The target was a DUF1385 domain-containing protein from a candidate division WOR-3 bacterium.

Target sequence: MFASDITPERKTEILTRIARKTVELRLTPVAIVLLESTKPLSFVGSQLMVFFQPIIMALFPFHQYDEIAALLEDRANIEILIQTIEQLEEERRGPKTESEGENGQTKV

Starting nanobody binder, numbered sequentially along the chain: QVQLVESGGGLVQAGGSLRLSCAASGRTSRILIMGWFRQAPGKEREFVAAIITIDGTTYYADSVKGRFTISRDNAKNTVYLQMNSLKPEDTAVYYCAAIFYLTPDISELEEYGYWGQGTQVTVSS

A model of the two together, with the target as the first chain:
């Protein structure tokens, strides 16, 4: 299965849930180091599955494993995941009043 | 920290075309999603289209599918909305907006934290 076989809506749902749970579990520093390390050509998405397996099993039905592995082999999805985790972590730890991403309330 | 500036609006006859641009400046590397919304007089702001800047995935409101195309130029941090087969019902102020994270709620205006000032599009019959 290739990442291109997965609908945009399903990709968005899967990646968002992984990112939010990663931040919720306070795994951001480890996740970012690992995800950044997979950007070299010698890293594959299946190695990421070992790290994310507890999160994936907590969030998704058993039959979604192949979809998630396919998404994590695509560098664009790795970059999307990194950026989303970093932004959600900044929102969690900063002097913020909300976590749901309300419009017009972003402060410096 | 991010500024969005729309351009390309104007007056056009029904059936015509316009291309809107939204140039981003400031901390543009943080922008993950750029979108277009529109607001007709007396109506609520509504979703038109959006694009994920990293992989080019696009989303459209049903009312514009097949007529409007969103695209991006990453080198210029600019997103375009090509509007074809324009109808008088497309008359509105068009706003560019941005989100810094991935969300399945890409059509929800509450998700967008940064907005441009808008550009007027008027479609005459």
């Amino acid at each position: 299965m290739f990442a291109s076989d997965i609908t945009p809506e399903r990709k968005t749902e899967i990646l968002t849930r992984i990112a939010r749970k990663t931040v919720e579990l306070r795994l951001t520093p480890v996740a970012i180091v690992l995800l950044e390390s997979t950007k070299p050509l010698s890293f594959v998405g299946s190695q990421l599955m070992v790290f994310f397996q507890p999160i994936i099993m907590a969030l998704f039905p058993f039959h979604q494993y192949d979809e998630i592995a396919a998404l994590l082999e695509d560098r664009a999805n790795i970059e999307i995941l990194i950026q989303t985790i970093e932004q959600l972590e900044e929102e969690r730890r900063g002097p913020k009043t909300e976590s749901e991403g309300e419009n017009g309330q972003t402060k410096v | 920290q991010v500024q969005l500036v729309e351009s390309g609006g104007g007056l056009v006859q029904a059936g015509g075309s316009l291309r809107l641009s939204c140039a981003a400046s400031g901390r543009t590397s943080r922008i993950l999603i750029m979108g277009w919304f529109r607001q007709a007089p007396g109506k609520e702001r509504e979703f038109v289209a959006a694009i994920i800047t990293i992989d080019g995935t696009t989303y459209y409101a049903d009312s514009v599918k097949g007529r409007f195309t969103i695209s991006r130029d990453n080198a210029k941090n600019t997103v375009y909305l090509q509007m074809n087969s324009l109808k008088p019902e497309d008359t509105a102020v068009y706003y560019c907006a941005a989100i810094f994270y991935l969300t399945p709620d890409i059509s929800e205006l509450e998700e967008y934290g940064y907005w441009g000032q808008g550009t007027q599009v008027t479609v005459s019959s």

All structures and outcomes here were computed, and none was verified by experiment.

## Mutant 1

The starting design served as the reference, meaning the best binder so far, and received I31Y, P104Y and Y112E. In the binder, Ile31 (CDR1) grazed target Gln83, Pro104 (CDR3) rested on target Thr12 and Thr16, and Tyr112 (CDR3) had no steady partner.

Binding was expected to decrease sharply relative to the reference. The mutant could not be placed reliably on the target, so its contacts were unknown. Either new aromatic ring may have crowded the interface.

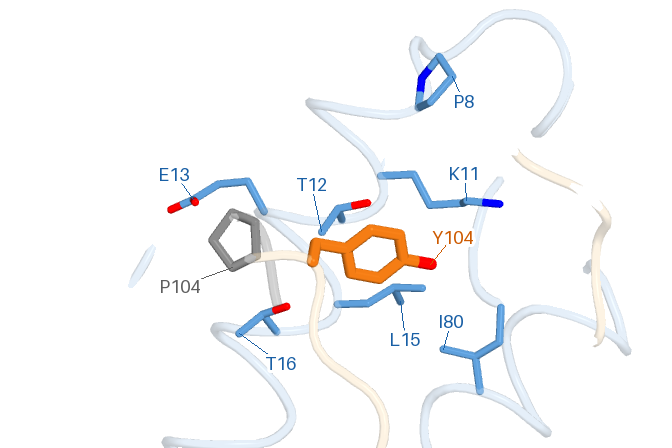
P104Y overlaid on the reference pose near target Thr12 and Thr16, with the old side chain gray, the new one orange and target residues blue. The close-ups each come from a single predicted structure, whose polar contacts are dashed; the text goes by what most predictions agree on, which may be fewer bonds.

## Mutant 2

Next came R30T, I31W and T103N. The binder's Arg30 (CDR1) hydrogen-bonded to target Gln83 and Gln87 and formed a salt bridge with Glu90. Ile31 brushed target Gln83, and Thr103 (CDR3) brushed target Thr12 and Thr16.

These changes severely compromised predicted affinity, leaving no dependable binding arrangement. Threonine is short and uncharged, so losing the salt bridge plausibly contributed.

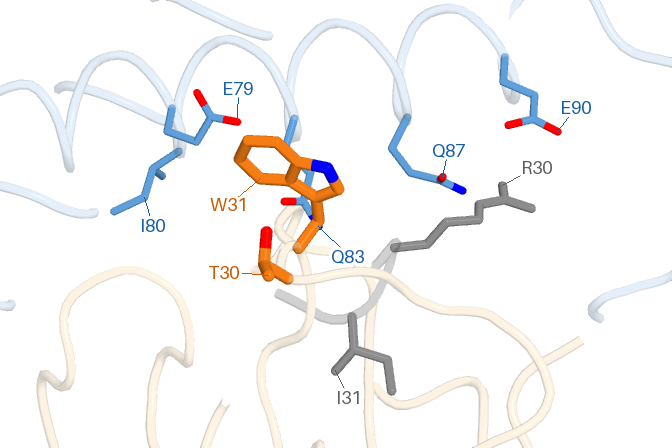
I31W and R30T overlaid on the reference pose near target Gln83, Gln87 and Glu90.

## Mutant 3

This mutant combined D55Y, Y59W and Y114F. In CDR2, Asp55 paired with target Lys11, while Tyr59 lay against target Pro8 and hydrogen-bonded to Thr12. The binder's Tyr114 (CDR3) made no lasting contact.

According to the prediction, it bound far worse than the reference, and its position was uncertain. Tyrosine lacks aspartate's negative charge, which may have left the target's lysine without a good partner.

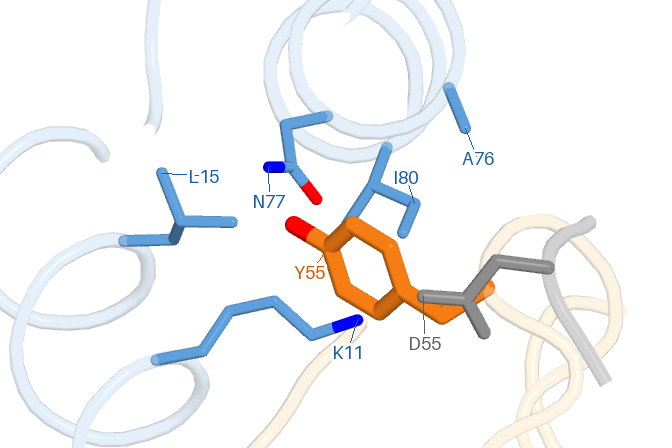
D55Y overlaid on the reference pose near target Lys11.

## Mutant 4

The changes were Y59L, Y101K and I106P. The binder's Tyr59 touched target Pro8 and Thr12, and Tyr101 (CDR3) lay along target Thr84, Gln87 and Glu91. Ile106 (CDR3) had no steady partner.

The predicted outcome for binding was an improvement, and this mutant became the reference. Leu59 gave up the hydrogen bond but rested on target Pro8 and Glu9. Lys101 kept the tyrosine's neighbors, reached target Leu88 and formed a salt bridge with Glu91. Pro106 just reached target Thr12.

Elsewhere, the binder's Thr103 gained a backbone hydrogen bond to target Thr16, and Pro104 traded target Thr12 for Arg20. Target Gln83 gained contact with binder Ile54 but lost binder Leu32 and its bond to the Arg30 backbone. The new charge pair or a stiffer CDR3 may have helped, though no change was tested alone.

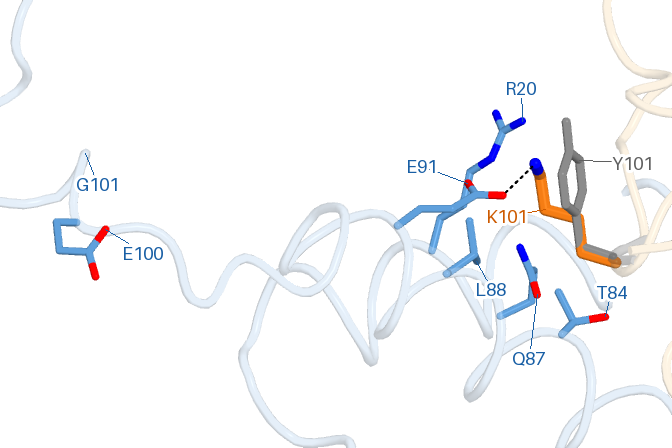
Y101K beside target Thr84, Gln87, Leu88 and Glu91.

## Mutant 5

L102I, T103V and P106S all fell in CDR3. Leu102 nestled among target Thr12, Leu15, Ile80 and Thr84, its backbone hydrogen-bonded to Thr84. The Thr103 backbone bonded to target Thr16, and Pro106 grazed target Thr12.

Binding was expected to fall far below that of the reference, and no clear placement emerged. Isoleucine branches closer to the backbone than leucine, so it may have fitted that site poorly despite being equally large.

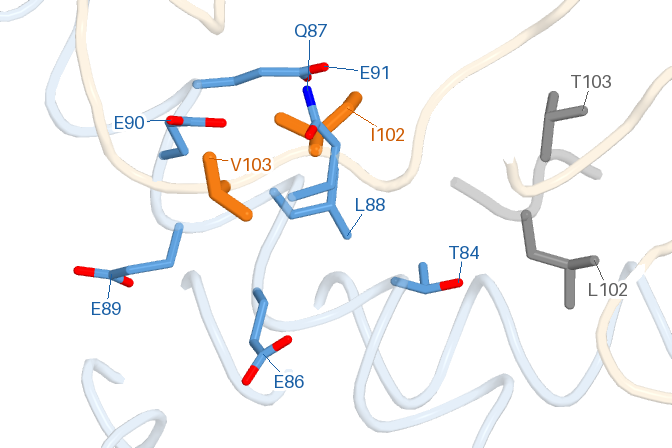
L102I and T103V overlaid on the reference pose, with target Thr84, Gln87 and Leu88.

## Mutant 6

The binder received L32G, I54L and D55R. Leu32 (CDR1) touched target Ile80, Ile54 (CDR2) covered target Ala76, Glu79, Ile80 and Gln83, and Asp55 paired with target Lys11.

The trio greatly weakened modelled affinity, and the complex was poorly defined. Glycine removed a hydrophobic side chain and arginine would face a like charge, either of which could explain the loss.

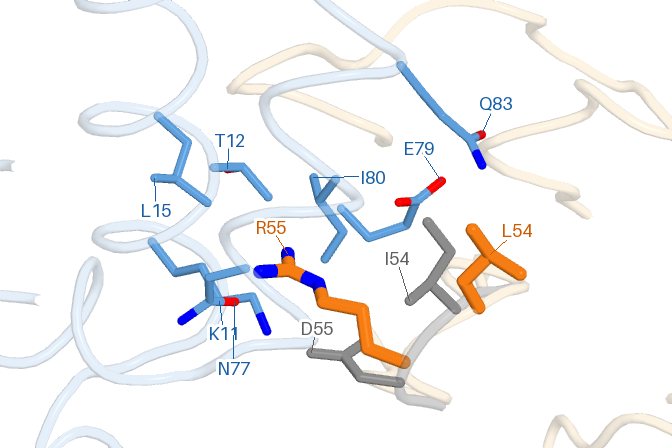
D55R and I54L overlaid on the reference pose near target Lys11, Glu79 and Ile80.

## Mutant 7

This mutant carried S29R, R30E and T57N. Ser29 (CDR1) skimmed target Gln83, and Arg30 bonded to target Gln87 and Glu90. Thr57 (CDR2) sat against target Pro8 and hydrogen-bonded to Lys11.

It was predicted to bind much worse than the reference, with no trustworthy orientation. Glutamate at binder position 30 probably turned attraction to target Glu90 into repulsion.

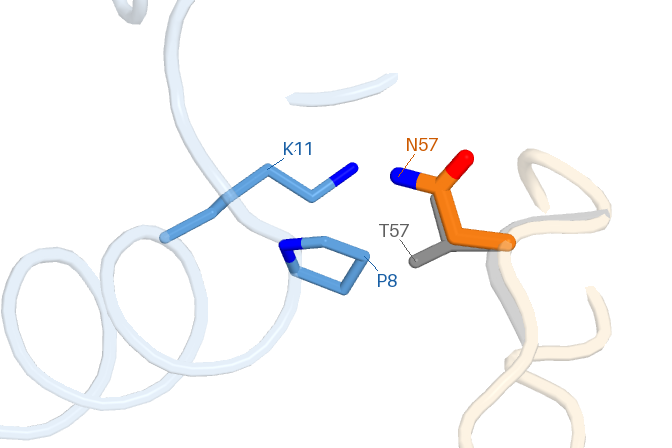
T57N beside target Pro8 and Lys11.

## Mutant 8

Here the changes were I52N, T103L and P106Q. Ile52 (CDR2) leaned on target Ile80, the Thr103 backbone bonded to target Thr16, and Pro106 lightly touched target Thr12.

The computed outcome was a steep decline in binding, with the contacts unresolved. A polar asparagine would be a poor neighbor for the target's hydrophobic Ile80, although the loop changes may also have mattered.

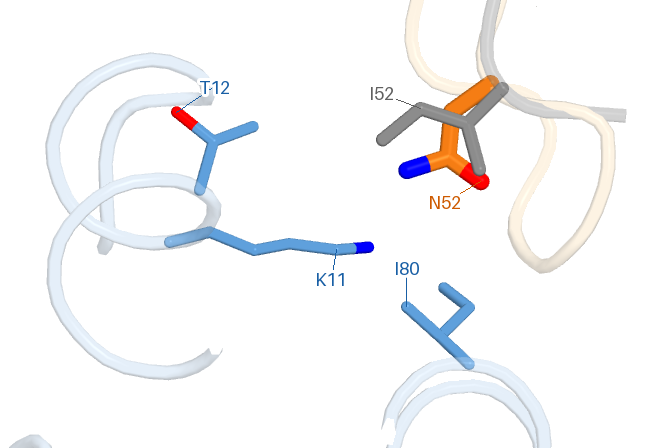
I52N overlaid on the reference pose near target Ile80.

## Mutant 9

T57N was now joined by T103S and P104L. The binder's Thr57 met target Pro8 and Lys11, Thr103 bonded through its backbone to target Thr16, and Pro104 rested on target Thr16 and Arg20.

Binding was expected to drop steeply from the reference, and the mutant could not be positioned reliably. T57N had appeared in mutant 7 too, making it a suspect without establishing the cause.

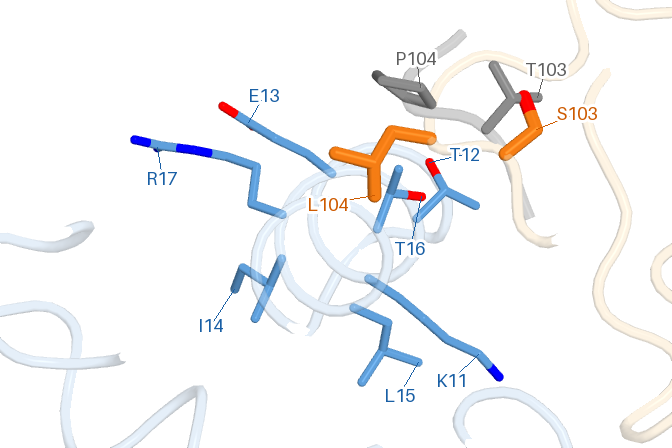
P104L and T103S overlaid on the reference pose near target Thr12, Glu13 and Thr16.

## Mutant 10

The next set was I54V, L59Y and F100P. Ile54 covered target Ala76, Glu79, Ile80 and Gln83, Leu59 touched target Pro8 and Glu9, and Phe100 (CDR3) lay against target Gln87.

Together they cut predicted affinity heavily and left the binder's placement in doubt. Tyr59 had been accommodated in the starting design. The smaller Val54 may have covered its patch less well, but the cause was not isolated.

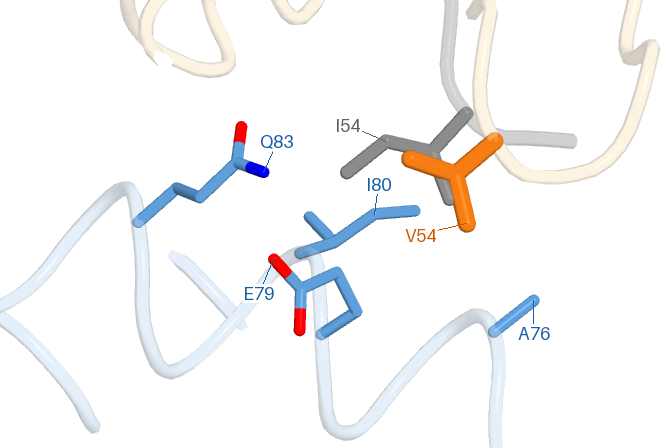
I54V beside target Ala76, Glu79, Ile80 and Gln83.

## Mutant 11

This mutant combined T57L, L59Y and L102H. The binder's Thr57 contacted target Pro8 and Lys11, Leu59 touched target Pro8 and Glu9, and Leu102 sat among target Thr12, Leu15, Ile80 and Thr84.

By the prediction, it bound far less well than the reference, with no settled arrangement. Leucine's side chain cannot hydrogen-bond to target Lys11, and histidine's polar ring probably suited the largely nonpolar site around target Leu15 poorly.

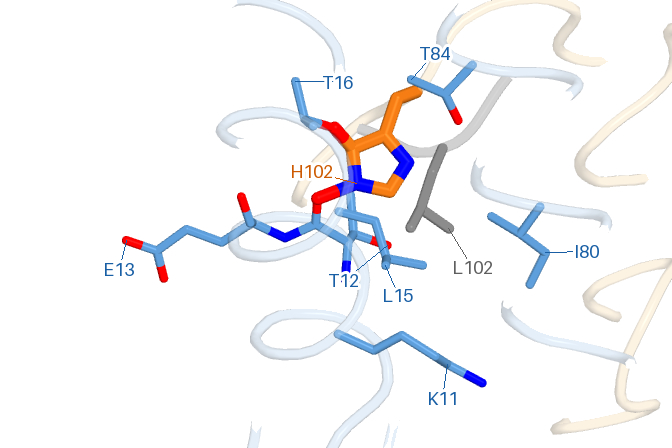
L102H among target Thr12, Leu15, Ile80 and Thr84.

## Mutant 12

The binder received I54V, L102D and T103V. Ile54 and Leu102 both touched target Ile80, among other residues, and the Thr103 backbone bonded to target Thr16.

The modelled result was a large loss of binding, without a credible complex. Burying aspartate's charge against target Leu15 and Ile80 would probably be costly.

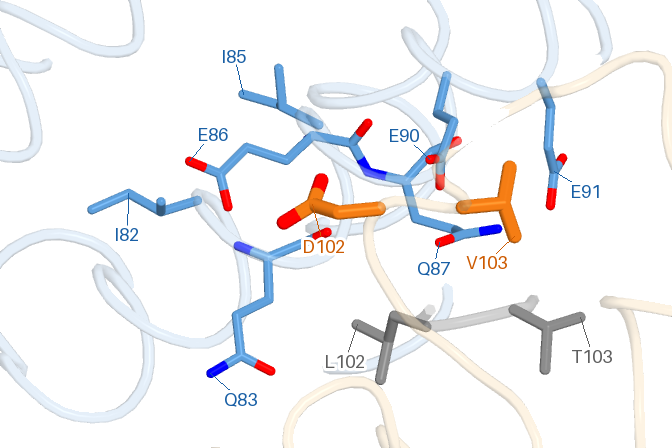
L102D and T103V overlaid on the reference pose, with target Gln83, Glu86 and Gln87.

## Mutant 13

The changes were R30N, D55L and P104M. Arg30 bonded to target Gln87 and Glu90, Asp55 paired with target Lys11, and Pro104 met target Thr16 and Arg20.

Binding was expected to decrease greatly against the reference, and the binder's orientation was unclear. Removing two salt-bridging charges at once was a plausible reason.

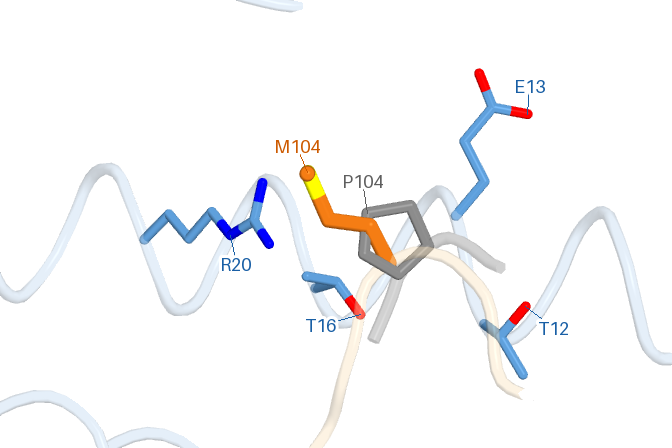
P104M overlaid on the reference pose near target Thr16 and Arg20.

## Mutant 14

L32P, I54P and L102R altered one residue in each binding loop. All three original side chains touched target Ile80, and Leu102 also reached target Thr12, Leu15 and Thr84.

The combination badly compromised computed affinity, and no reliable contacts could be read. The prolines may have distorted their loops, while arginine brought charge to a hydrophobic site.

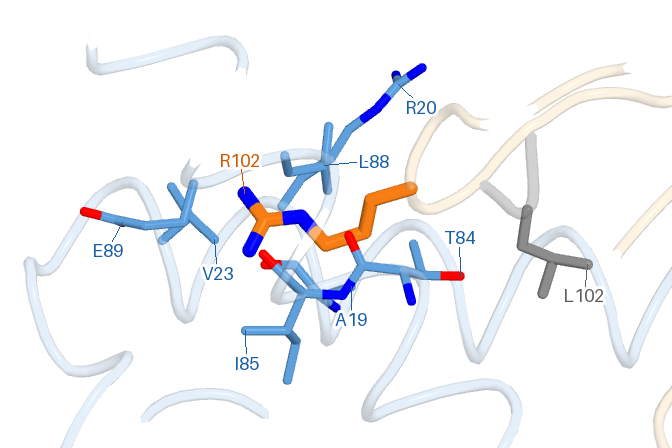
L102R overlaid on the reference pose, with target Arg20, Thr84 and Leu88.

## Mutant 15

This mutant carried S29T, L102W and T103I. Ser29 grazed target Gln83, Leu102 occupied the site by target Leu15 and Ile80, and the Thr103 backbone bonded to target Thr16.

It was predicted to bind far worse than the reference and had no convincing placement. Tryptophan is hydrophobic but may have been too large for the leucine's space.

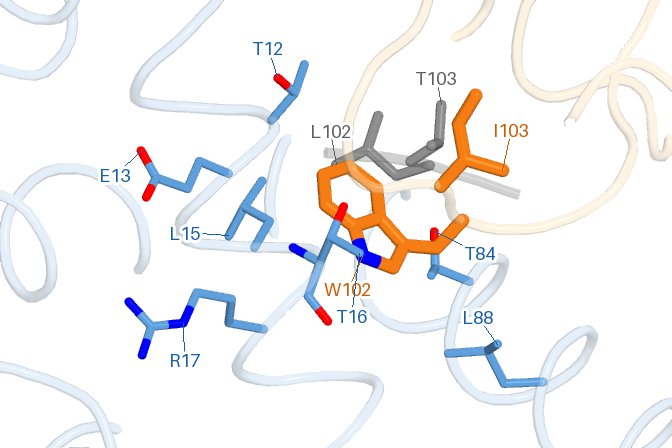
L102W and T103I overlaid on the reference pose near target Thr12, Leu15 and Thr84.

## Mutant 16

Next came I33L, T103V and G113A. The binder's Ile33 (CDR1) and Gly113 (CDR3) had no steady target partners, and Thr103 bonded through its backbone to target Thr16.

The predicted outcome was a gain in binding, making this mutant the reference. Val103 kept the backbone bond, Leu33 and Ala113 still had no steady partners, and Ile54 lost target Gln83. These contacts did not explain the gain. Since valine was tolerated here, suspicion in mutants 5 and 12 shifted to the accompanying changes, which in both included replacing Leu102.

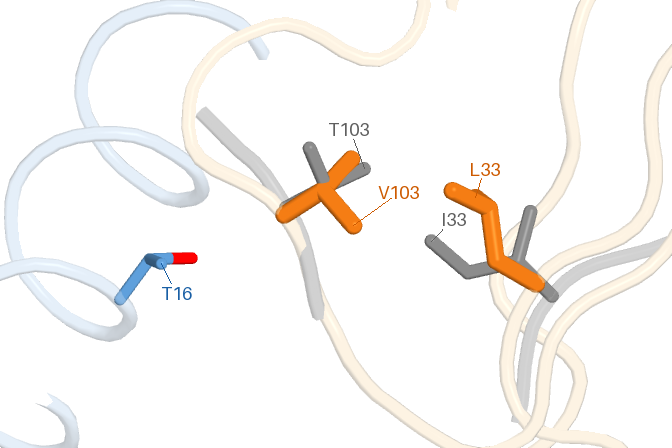
T103V and I33L, shown with target Thr16.

## Mutant 17

The binder received R30Y, F100M and P106Q. Arg30 bonded to target Gln87 and Glu90, Phe100 lay against target Gln87, and Pro106 now rested on target Thr12.

Binding was expected to fall well short of the reference, with the complex left uncertain. As with every earlier replacement of Arg30, losing the positive charge facing target Glu90 may have contributed.

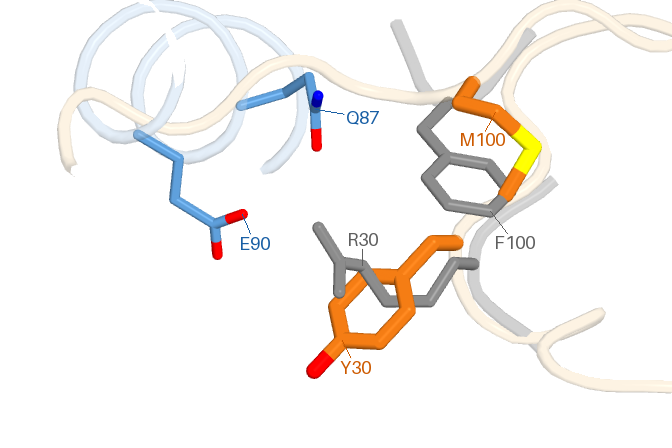
R30Y and F100M overlaid on the reference pose near target Gln87 and Glu90.

## Mutant 18

The changes were T58G, L102F and V103I. Thr58 (CDR2) brushed target Pro8, Leu102 sat among target Thr12, Leu15, Ile80 and Thr84, and the Val103 backbone bonded to target Thr16.

They sharply reduced predicted affinity, and no dependable placement was found. Phenylalanine preserved hydrophobicity, so the site may have required leucine's shape as well.

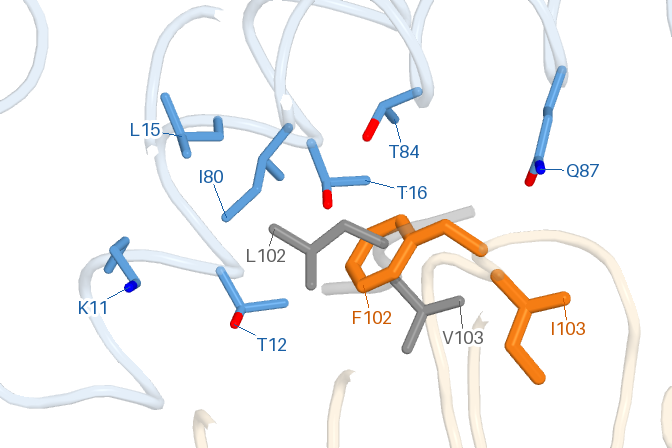
L102F and V103I beside target Thr12, Leu15, Thr16 and Ile80.

## Mutant 19

This mutant combined F100P, K101Y and P104L. Phe100 touched target Gln87, and Lys101 lay along target Thr84, Gln87 and Leu88 while pairing with Glu91. Pro104 met target Thr16 and Arg20.

According to the prediction, it bound about as well as the reference, which was retained. Pro100 still touched target Gln87 and added a backbone hydrogen bond to Gln83. Tyr101 kept the lysine's neighbors, with a hydrogen bond replacing the salt bridge. Leu104 additionally reached target Glu13 and Arg17, while binder Arg30 lost its bond to target Gln87. Gains and losses may have cancelled. F100P and P104L were thus tolerable here, despite their presence in mutants 10 and 9, respectively.

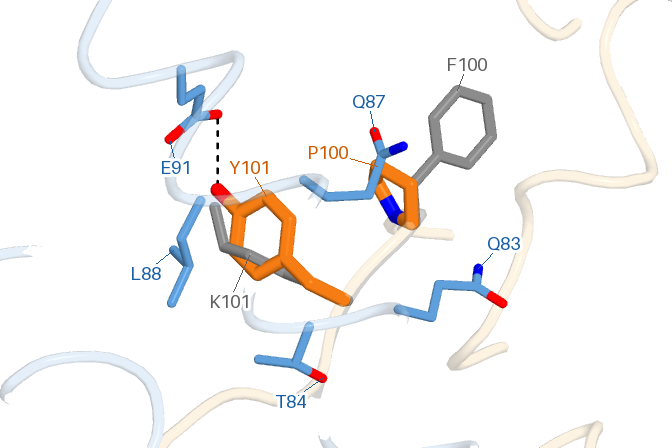
K101Y and F100P beside target Gln83, Gln87 and Glu91.

## What the target favors

The best design was mutant 16, carrying I33L, Y59L, Y101K, T103V, I106P and G113A. It was predicted to bind far better than the starting design, with a confidently modelled interface.

Final sequence: QVQLVESGGGLVQAGGSLRLSCAASGRTSRILLMGWFRQAPGKEREFVAAIITIDGTTLYADSVKGRFTISRDNAKNTVYLQMNSLKPEDTAVYYCAAIFKLVPDPSELEEYAYWGQGTQVTVSS

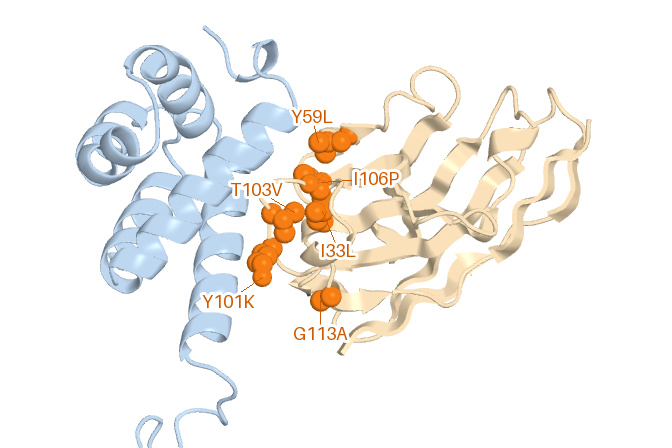
The final complex, with the target pale blue, the binder pale orange and side chains differing from the start as orange spheres.

The predictions favored a hydrophobic center on the target's helices. Binder Leu102 sat against target Leu15 and Ile80, its backbone bonded to Thr84, and binder Leu32, Ile52 and Ile54 also covered that isoleucine.

Around this center they favored complementary charges: binder Arg30 with target Glu90, Asp55 with Lys11, Lys101 with Glu91, and Glu111 with Arg20. Binder Thr57 added a hydrogen bond to target Lys11, and Leu59 covered target Pro8.

Binder positions 100, 101, 103 and 104 allowed some variety: phenylalanine or proline, lysine or tyrosine, threonine or valine, and proline or leucine, respectively. The predictions argued against replacing Leu102, disturbing the cover over target Ile80, altering Thr57, or removing the charges at binder positions 30 and 55, although each of these warnings rested on changes made in groups.